Designing an antibody against an acyl carrier protein

A tryptophan, the only one in the chain, marks the site explored here on the acyl carrier protein of a Cyclobacteriaceae bacterium. The site also includes hydrophobic helix surfaces, acidic side chains and lysines near the C-terminus.

Target sequence: MSDISHFIQVKVADTLGVKPDEVNPDEEFMSLGLDSMHAIFLIDEIEKEYNVEINPHSFWEFPTINSFAGNLKKKLTK

Starting antibody Fv: VH: QVQLQQSGAELVKPGASVKLSCKASGYTSKHAIVYWVKQRPGQGLEWIGEIDPGDDDTNFNEKFKSKATLTVDKSSSTAYMQLSSLTSEDSAVYYCTRGKFFKYWGQGTLVTVSA VL: DIQMTQSPASLSVSVGETVTITCRASENVYFAVAWYQQKQGKSPQLLVYAASFLADGVPSRFSGSGSGTQYSLKINSLQSEDFGSYYCQHQFSYPYTFGGGTKLEIK

A model of the two together, with the target as the first chain:
């Protein structure tokens, strides 16, 4: 699991009030219990941490922690 | 905070091309996506496409994919949209925007295609 | 493509009234909805993002709501400066599409 995936996993866990190891990074965000309000706040935290702009559609196009992190990693290394 | 200054109005003939510019100030993120929007008089808004200045990655509304070319000059913080093979249907105000949910808008550039 | 069907197309109301404008998406857009105000001769301005968050500087008489395919913009106690056109938009998937607009005229 990448450093980006771990960062997001910790933030998702904080949002849901659970421990990070209880958050399956291959589960869809909606199945984990996140709504679009959660998504907007999560995106804001990721933008601050990595100094990027994340289009809101990315949350639904890459709907798991690992897929979202993978897409973000590609953007950051270009 | 962020200001987007667009180039001046264009009056052009059918079949020509135009290149519109959008210069950003007060903004330094290399991945701050630039979006382009079309508005015809008395009609609604259409998203044309977007470009990420960090890697020049583009996404287009399929309707505009052959009409519009998007580029950026990172050294001048200026994004460009070239419109080709102009017809009267291309007469519109064109906006550039930046930020999630199109938070920041330029003032618009009027393009008039007239024989 | 996801269609945004906005209603009403136009509305003529008095200062002080409450107005509701609606948008229906042809598919679930998962709260990825924005609302814009465009005054005559000006660029659109963001009012509401993510269905229900007010943009900075927007008066609290504006509110957004909705879920799934149904979204609304409400203006309480309409002011004279609120006249103009209003547009909804989704940013759930490409292409981003706008509603047809609502022209709000003050009596």
């Amino acid at each position: 699991m990448s450093d980006i995936s771990h960062f997001i996993q910790v933030k998702v866990a904080d949002t849901l009030g659970v421990k990070p190891d209880e958050v399956n990074p291959d589960e869809e965000f909606m199945s984990l219990g996140l709504d679009s309000m959660h998504a907007i706040f999560l995106i804001d935290e990721i933008e601050k941490e990595y100094n990027v702009e994340i289009n809101p559609h990315s949350f639904w196009e890459f709907p798991t922690i690992n897929s979202f992190a993978g897409n973000l990693k590609k953007k950051l290394t270009k | 905070q962020v200001q987007l200054q667009q180039s001046g109005a264009e009056l052009v003939k059918p079949g020509a091309s135009v290149k519109l510019s959008c210069k950003a100030s007060g903004y330094t993120s290399k991945h701050a996506i630039v979006y382009w929007v079309k508005q015809r008089p008395g009609q609604g808004l259409e998203w044309i496409g977007e470009i990420d200045p960090g890697d020049d990655d583009t996404n287009f509304n399929e309707k505009f994919k052959s009409k519009a070319t998007l580029t950026v000059d990172k050294s001048s913080s200026t994004a460009y949209m070239q419109l080709s093979s102009l017809t009267s249907e291309d007469s519109a105000v064109y906006y550039c925007t930046r930020g999630k949910f199109f938070k920041y808008w330029g003032q618009g550039t009027l393009v008039t295609v007239s024989a | 493509d996801i269609q945004m069907t906005q209603s009403p197309a136009s509305l003529s109301v008095s200062v002080g009234e409450t107005v509701t404008i609606t948008c229906r998406a042809s598919e679930n857009v998962y709260f990825a909805v924005a609302w814009y105000q465009q005054k005559q001769g000006k660029s659109p301005q963001l009012l509401v993002y993510a269905a229900s968050f007010l943009a900075d500087g927007v008066p609290s008489r504006f509110s957004g709501s909705g879920s799934g395919t149904q979204y609304s913009l409400k203006i309480n106690s309409l002011q004279s400066e609120d006249f103009g056109s209003y547009y909804c938009q989704h940013q759930f998937s490409y292409p981003y599409t706008f509603g047809g607009g609502t022209k709000l005229e003050i009596k």

All structures and outcomes are computed rather than measured, with each mutation's effect inferred from how a structure prediction model rates the interface. The prefixes H: and L: mark the antibody's heavy and light chains, and unprefixed residues belong to the target. Numbering is sequential along each chain. Each variant is built on and compared with the reference, the best design so far.

What does H:F101N do in CDR-H3? It is predicted to diminish binding. H:Phe101 rests against Pro56, and a small polar amide is probably a poor substitute beside that nonpolar ring. The variant cannot be placed reliably on the target, so its contacts are unknown.

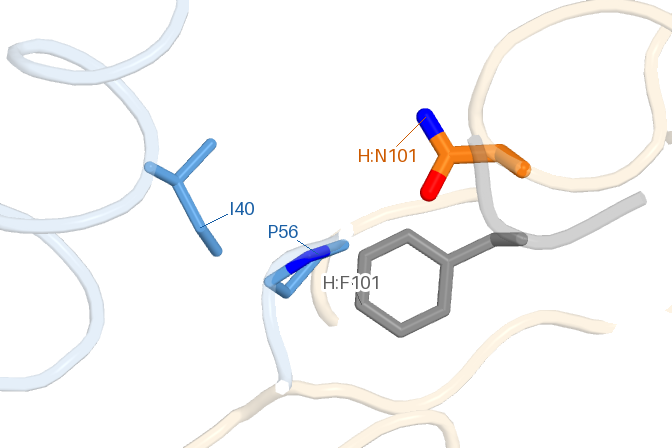
H:F101N is shown with Ile40 and Pro56, with the old side chain gray, the new one orange and target residues blue. The close-ups each come from a single predicted structure, whose polar contacts are dashed; some don't hold up in repeat predictions, and the text doesn't count them.

How does H:Y35G fare in CDR-H1? The modelled interaction gets weaker. H:Tyr35 hydrogen-bonds to Glu53 and Asn55 in a target loop. Glycine has no side chain to reach them, a likely explanation, although the variant yields no dependable structure of the complex.

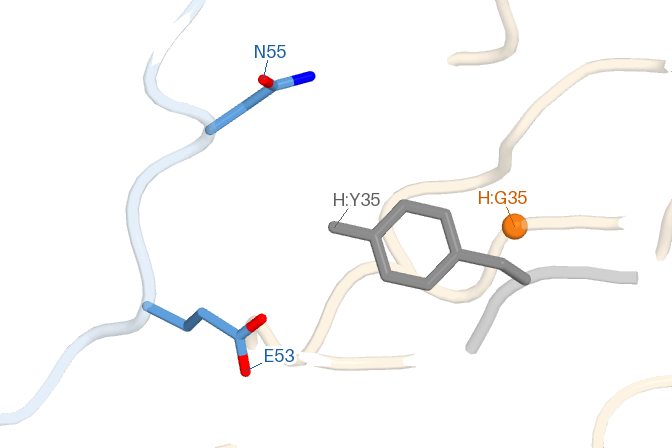
H:Y35G is shown with Glu53 and Asn55.

What happens when L:F53I and L:F92Q come together? Expected affinity stays about level, and neither is kept. In CDR-L2, L:Ile53 retains the contact with Phe41 but loses Met37. In CDR-L3, L:Gln92 lies against Trp60 as phenylalanine does and adds a hydrogen bond to it. The mutations may be harmless individually or may offset each other.

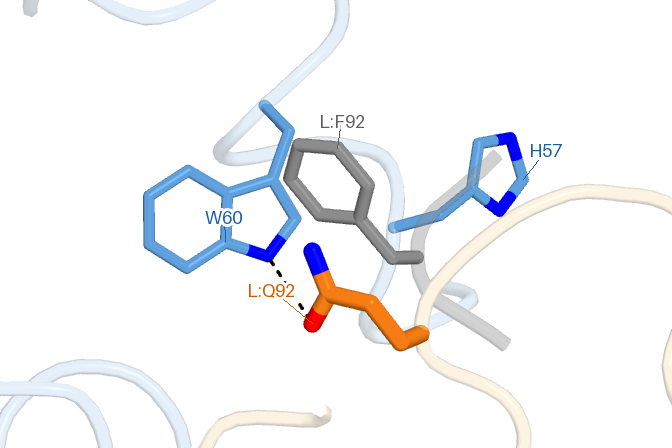
L:F92Q appears with His57 and Trp60.

Does H:I33L matter in CDR-H1? The calculation has no clear preference, so the reference stands. H:Ile33 makes a backbone hydrogen bond to Glu53, whereas leucine touches Asn55. H:Lys100 picks up a backbone hydrogen bond to Glu53, perhaps compensating.

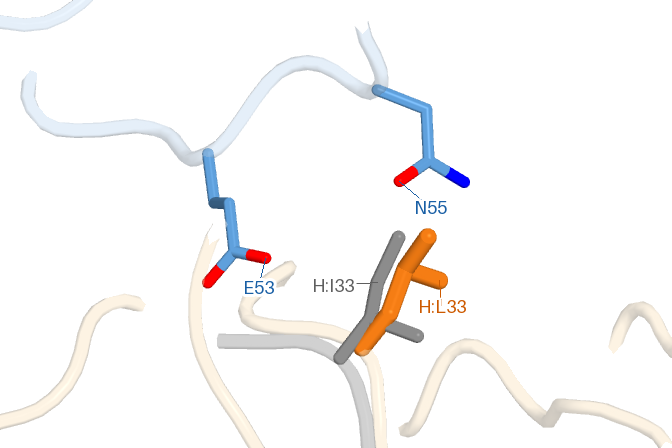
H:I33L is drawn with Glu53 and Asn55.

What about H:I33Y with H:K100R? The pair is predicted to boost binding and becomes the reference. H:Tyr33 meets Asn55, while H:Arg100 in CDR-H3 keeps lysine's salt bridges to Asp44 and Glu47 and extends its contacts to Ile54. H:Ser29 and H:His31 gain hydrogen bonds to the target loop's backbone, though H:Tyr35 loses its bond to Asn55. The larger side chains may fit this loop better, but their contributions cannot be separated here.

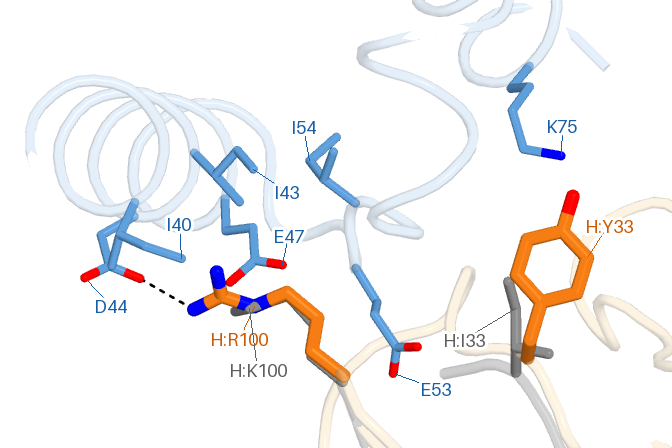
H:K100R and H:I33Y appear with target residues including Asp44, Glu47, Glu53 and Ile54.

What follows from combining H:Y27N, H:D55N and L:F31E? They are expected to enhance affinity, and all are carried forward. H:Asn55 in CDR-H2 trades aspartate's salt bridge with Lys75 for a hydrogen bond to that residue's backbone. L:Glu31 in CDR-L1 adds a hydrogen bond to Ser36, plausibly suiting that polar residue better than phenylalanine does. Neither H:Tyr27 nor H:Asn27 makes lasting contact with the target. No single mutation can take the credit.

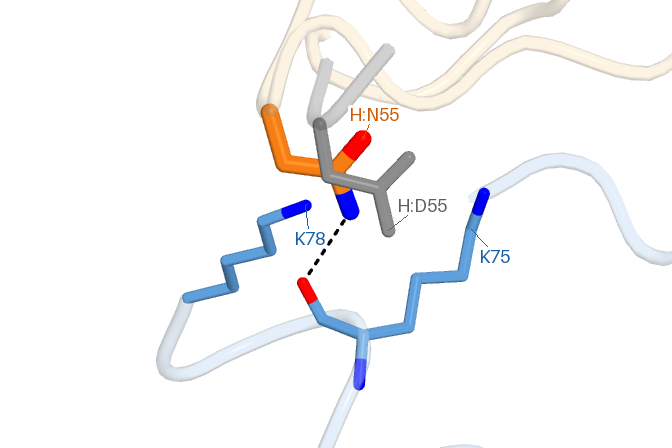
H:D55N is shown with Lys75 and Lys78.

How do L:E31R and L:A50G affect the interface? The modelled interaction becomes much weaker. L:Arg31 stays against Ser36 without the hydrogen bond, and L:Gly50 nearly loses the contact that alanine makes with Ile40. Either the polar or the hydrophobic loss could be responsible.

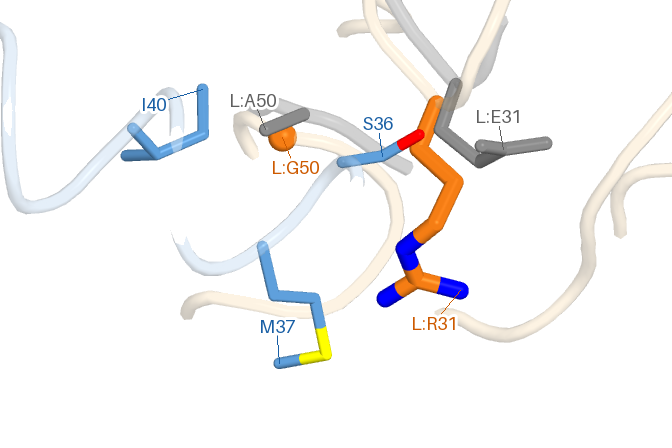
L:E31R and L:A50G appear with Ser36, Met37 and Ile40.

What comes of H:S29A with H:K30T in CDR-H1? Predicted binding hardly changes, and the reference is retained. H:Ala29 gives up serine's hydrogen bond to Asn51 but still touches Asn51 and Val52, while H:Thr30, like the lysine, only grazes Asn51. That hydrogen bond seems dispensable.

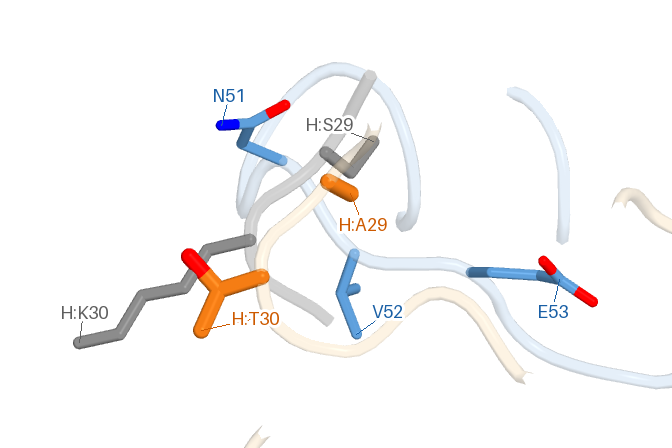
H:S29A and H:K30T are drawn with Asn51, Val52 and Glu53.

And H:S29M, H:Y33F and H:E50R together? This variant is strongly disfavored by the calculation. H:Met29 keeps only a faint contact with Asn51, H:Phe33 lacks tyrosine's hydrogen bond to Lys75, and H:Arg50 in CDR-H2 loses glutamate's bond to Asn55. Stripping these polar contacts together probably explains the drop, though the charge reversal could also contribute.

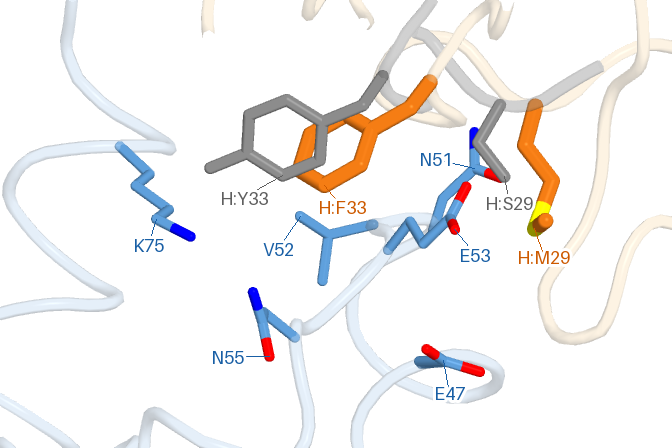
H:Y33F and H:S29M appear with target residues including Asn51, Glu53, Asn55 and Lys75.

What is the effect of L:S93H in CDR-L3? It is expected to reduce affinity sharply. Both serine and histidine merely brush His57, so direct contacts do not explain the result. Nearby, hydrogen bonds from L:Tyr94 to Asn55 and from L:Tyr96 to His57 disappear, suggesting that the bulkier residue disturbs the antibody loop.

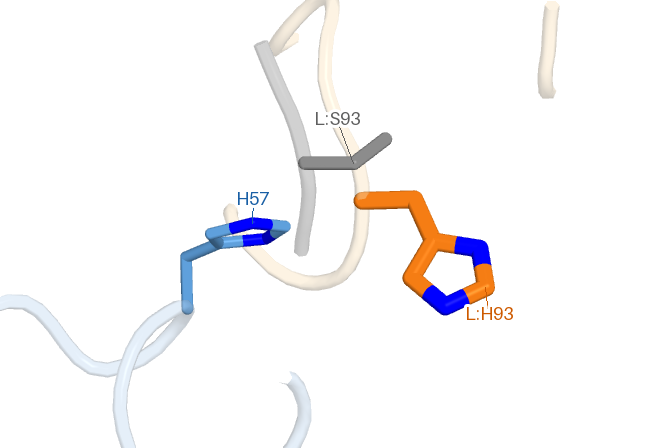
L:S93H is shown with His57.

What if H:R100K restores the original lysine? The reversal is predicted to diminish binding, so arginine stays. Lysine still forms salt bridges with Asp44 and Glu47, but it leaves Ile43 and Pro56 and engages Glu53. Charge alone appears insufficient, and arginine's broad, flat end may fit this partly nonpolar surface better.

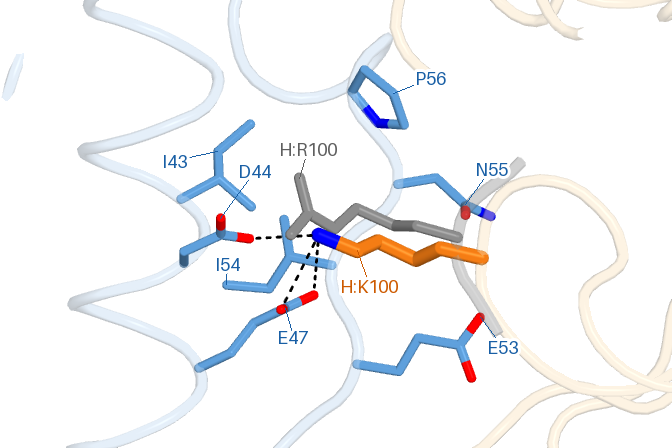
H:R100K appears with target residues including Ile43, Asp44, Glu47, Glu53 and Pro56.

How does CDR-L3 respond to L:Y94N? The modelled interaction weakens greatly. L:Tyr94 lies against His57 and hydrogen-bonds to it and to Asn55, whereas asparagine scarcely reaches His57. An amide can form hydrogen bonds too, so the likely deficit is tyrosine's length and ring surface.

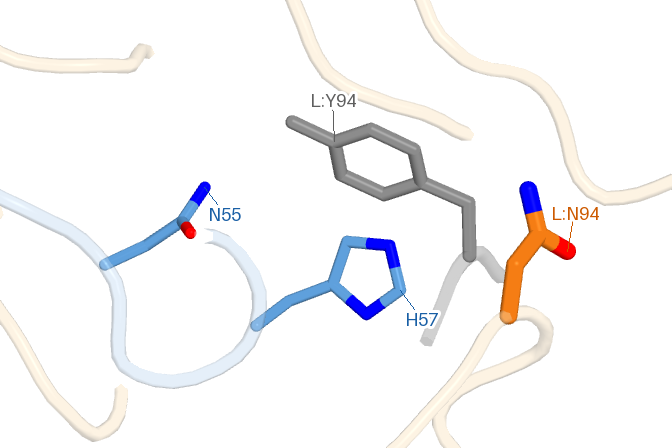
L:Y94N is drawn with Asn55 and His57.

Where does pairing H:D52N with L:A50T lead? It is predicted to diminish binding severely, and no trustworthy arrangement of the complex emerges. In the reference, H:Asp52 forms a salt bridge with Lys75 and L:Ala50 sits against Ile40. Neutralizing the aspartate or crowding Ile40 with a branched threonine could each be the cause.

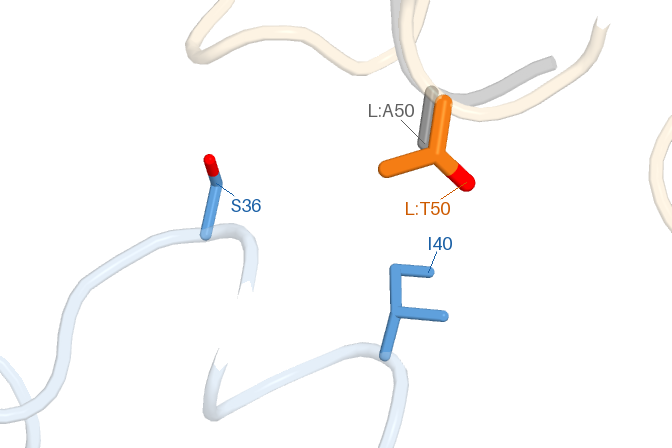
L:A50T is shown with Ser36 and Ile40.

Does H:A32M matter in CDR-H1? It is favored by the calculation and joins the reference. Methionine, like alanine, has only a glancing contact with Glu53, so its own contacts offer no explanation. H:Arg100 now lies against Glu53 and makes a backbone hydrogen bond to it, suggesting an indirect effect on how the loops settle.

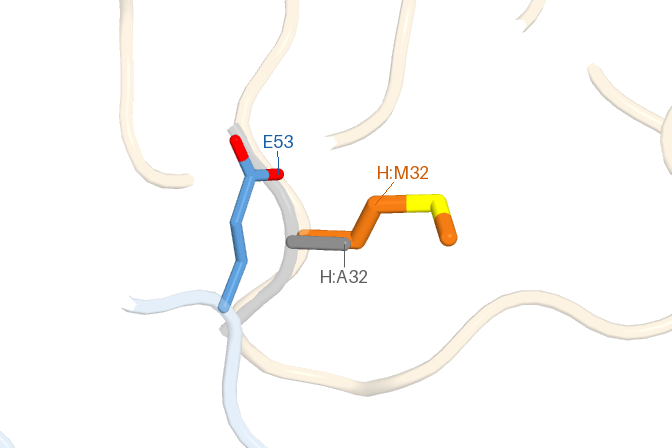
H:A32M appears with Glu53.

What does L:A32L do in CDR-L1? It is expected to enhance affinity and is carried forward. Alanine hardly reaches Pro56, but leucine nestles against Pro56, His57 and Trp60, apparently filling a space lined by their rings. H:Phe101 also gains contact with Ile40, while H:Arg100 loses Ile43.

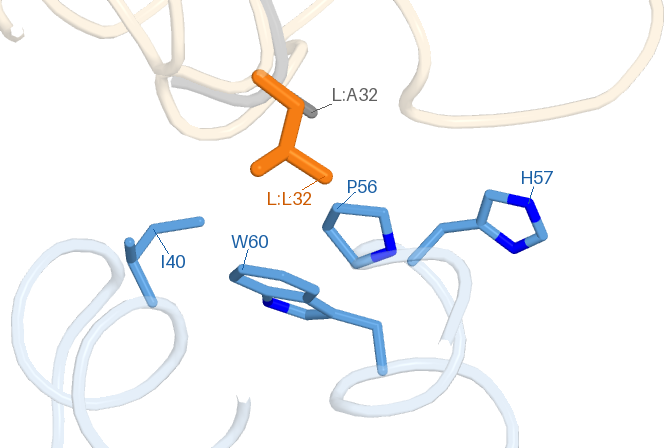
L:A32L is drawn with Ile40, Pro56, His57 and Trp60.

How do L:Y30L, L:Y94K and L:Y96D fare together? The calculation heavily disfavors them. L:Leu30 preserves tyrosine's contacts with Ser36 and Trp60. However, L:Lys94 leaves His57, and L:Asp96 loses the hydrogen bonds to Asn55 and His57. The CDR-L3 mutations are the likelier cause, although neither is tested alone.

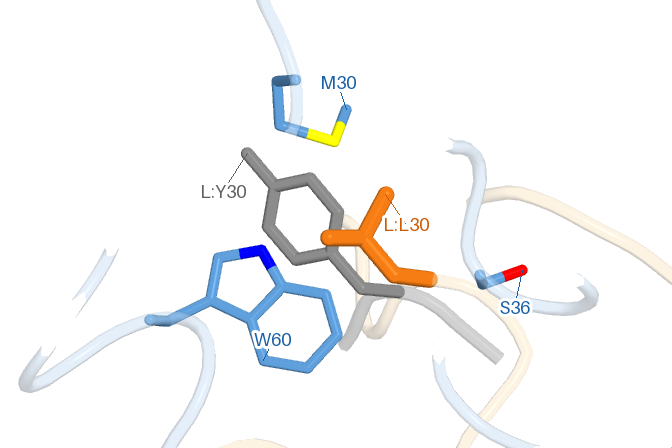
L:Y30L appears with Met30, Ser36 and Trp60.

What happens with L:L32F? The modelled interaction gets far weaker, so leucine stays. Phenylalanine keeps Pro56 and Trp60 but exchanges His57 for Ile40. Elsewhere, L:Phe53 loses Phe41, H:His31 loses Leu76, and H:Asn55 loses its bond to Lys75. The rigid ring may shift the whole antibody, in a space that alanine underfills and leucine fits.

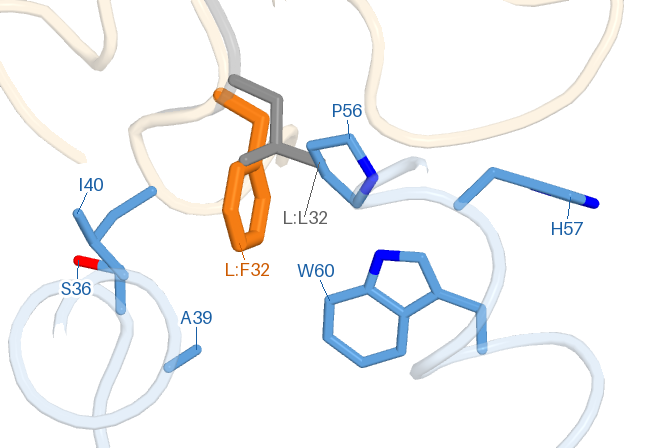
L:L32F is shown with target residues including Ile40, Pro56, His57 and Trp60.

Which design is best overall? It is the variant carrying H:Y27N, H:A32M, H:I33Y, H:D55N, H:K100R, L:F31E and L:A32L. Its predicted binding is far stronger than that of the starting design, and its interface is modelled with confidence.

Final design: VH: QVQLQQSGAELVKPGASVKLSCKASGNTSKHMYVYWVKQRPGQGLEWIGEIDPGNDDTNFNEKFKSKATLTVDKSSSTAYMQLSSLTSEDSAVYYCTRGRFFKYWGQGTLVTVSA VL: DIQMTQSPASLSVSVGETVTITCRASENVYELVAWYQQKQGKSPQLLVYAASFLADGVPSRFSGSGSGTQYSLKINSLQSEDFGSYYCQHQFSYPYTFGGGTKLEIK

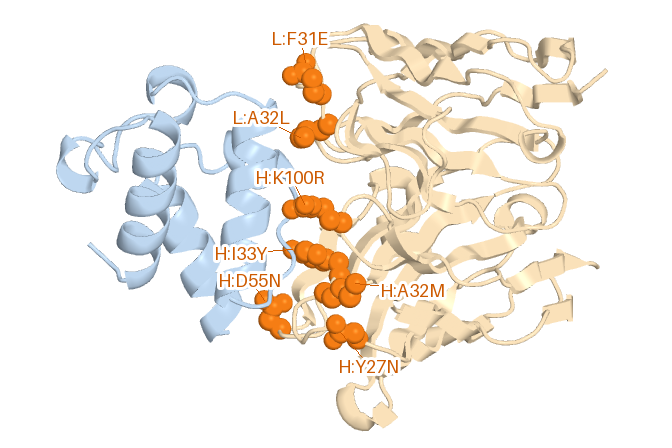
The final complex shows the target in pale blue, the antibody in pale orange and the mutated side chains as orange spheres.

What, then, does this target want from a binder? On the heavy chain, the predictions favor H:Arg100 over lysine against Asp44 and Glu47, a nonpolar ring at H:Phe101 beside Pro56, and the hydrogen-bonding reach of H:Tyr35 toward Glu53. They also favor H:Met32, probably as indirect support. Around Lys75, the preferred design offers acidic or polar partners in H:Asp52, H:Asn55 and H:Tyr33, though that evidence comes from combined mutations.

On the light chain, the predictions favor the medium-sized aliphatic L:Leu32 against Pro56, His57 and Trp60, and the small L:Ser93 beside the aromatic L:Tyr94. With less certainty, they support L:Tyr96 at His57, L:Glu31 at Ser36 and L:Ala50 at Ile40. They argue against shortening H:Tyr35, H:Phe101 or L:Tyr94, putting rings in place of L:Leu32 or L:Ser93, and removing several polar contacts at once.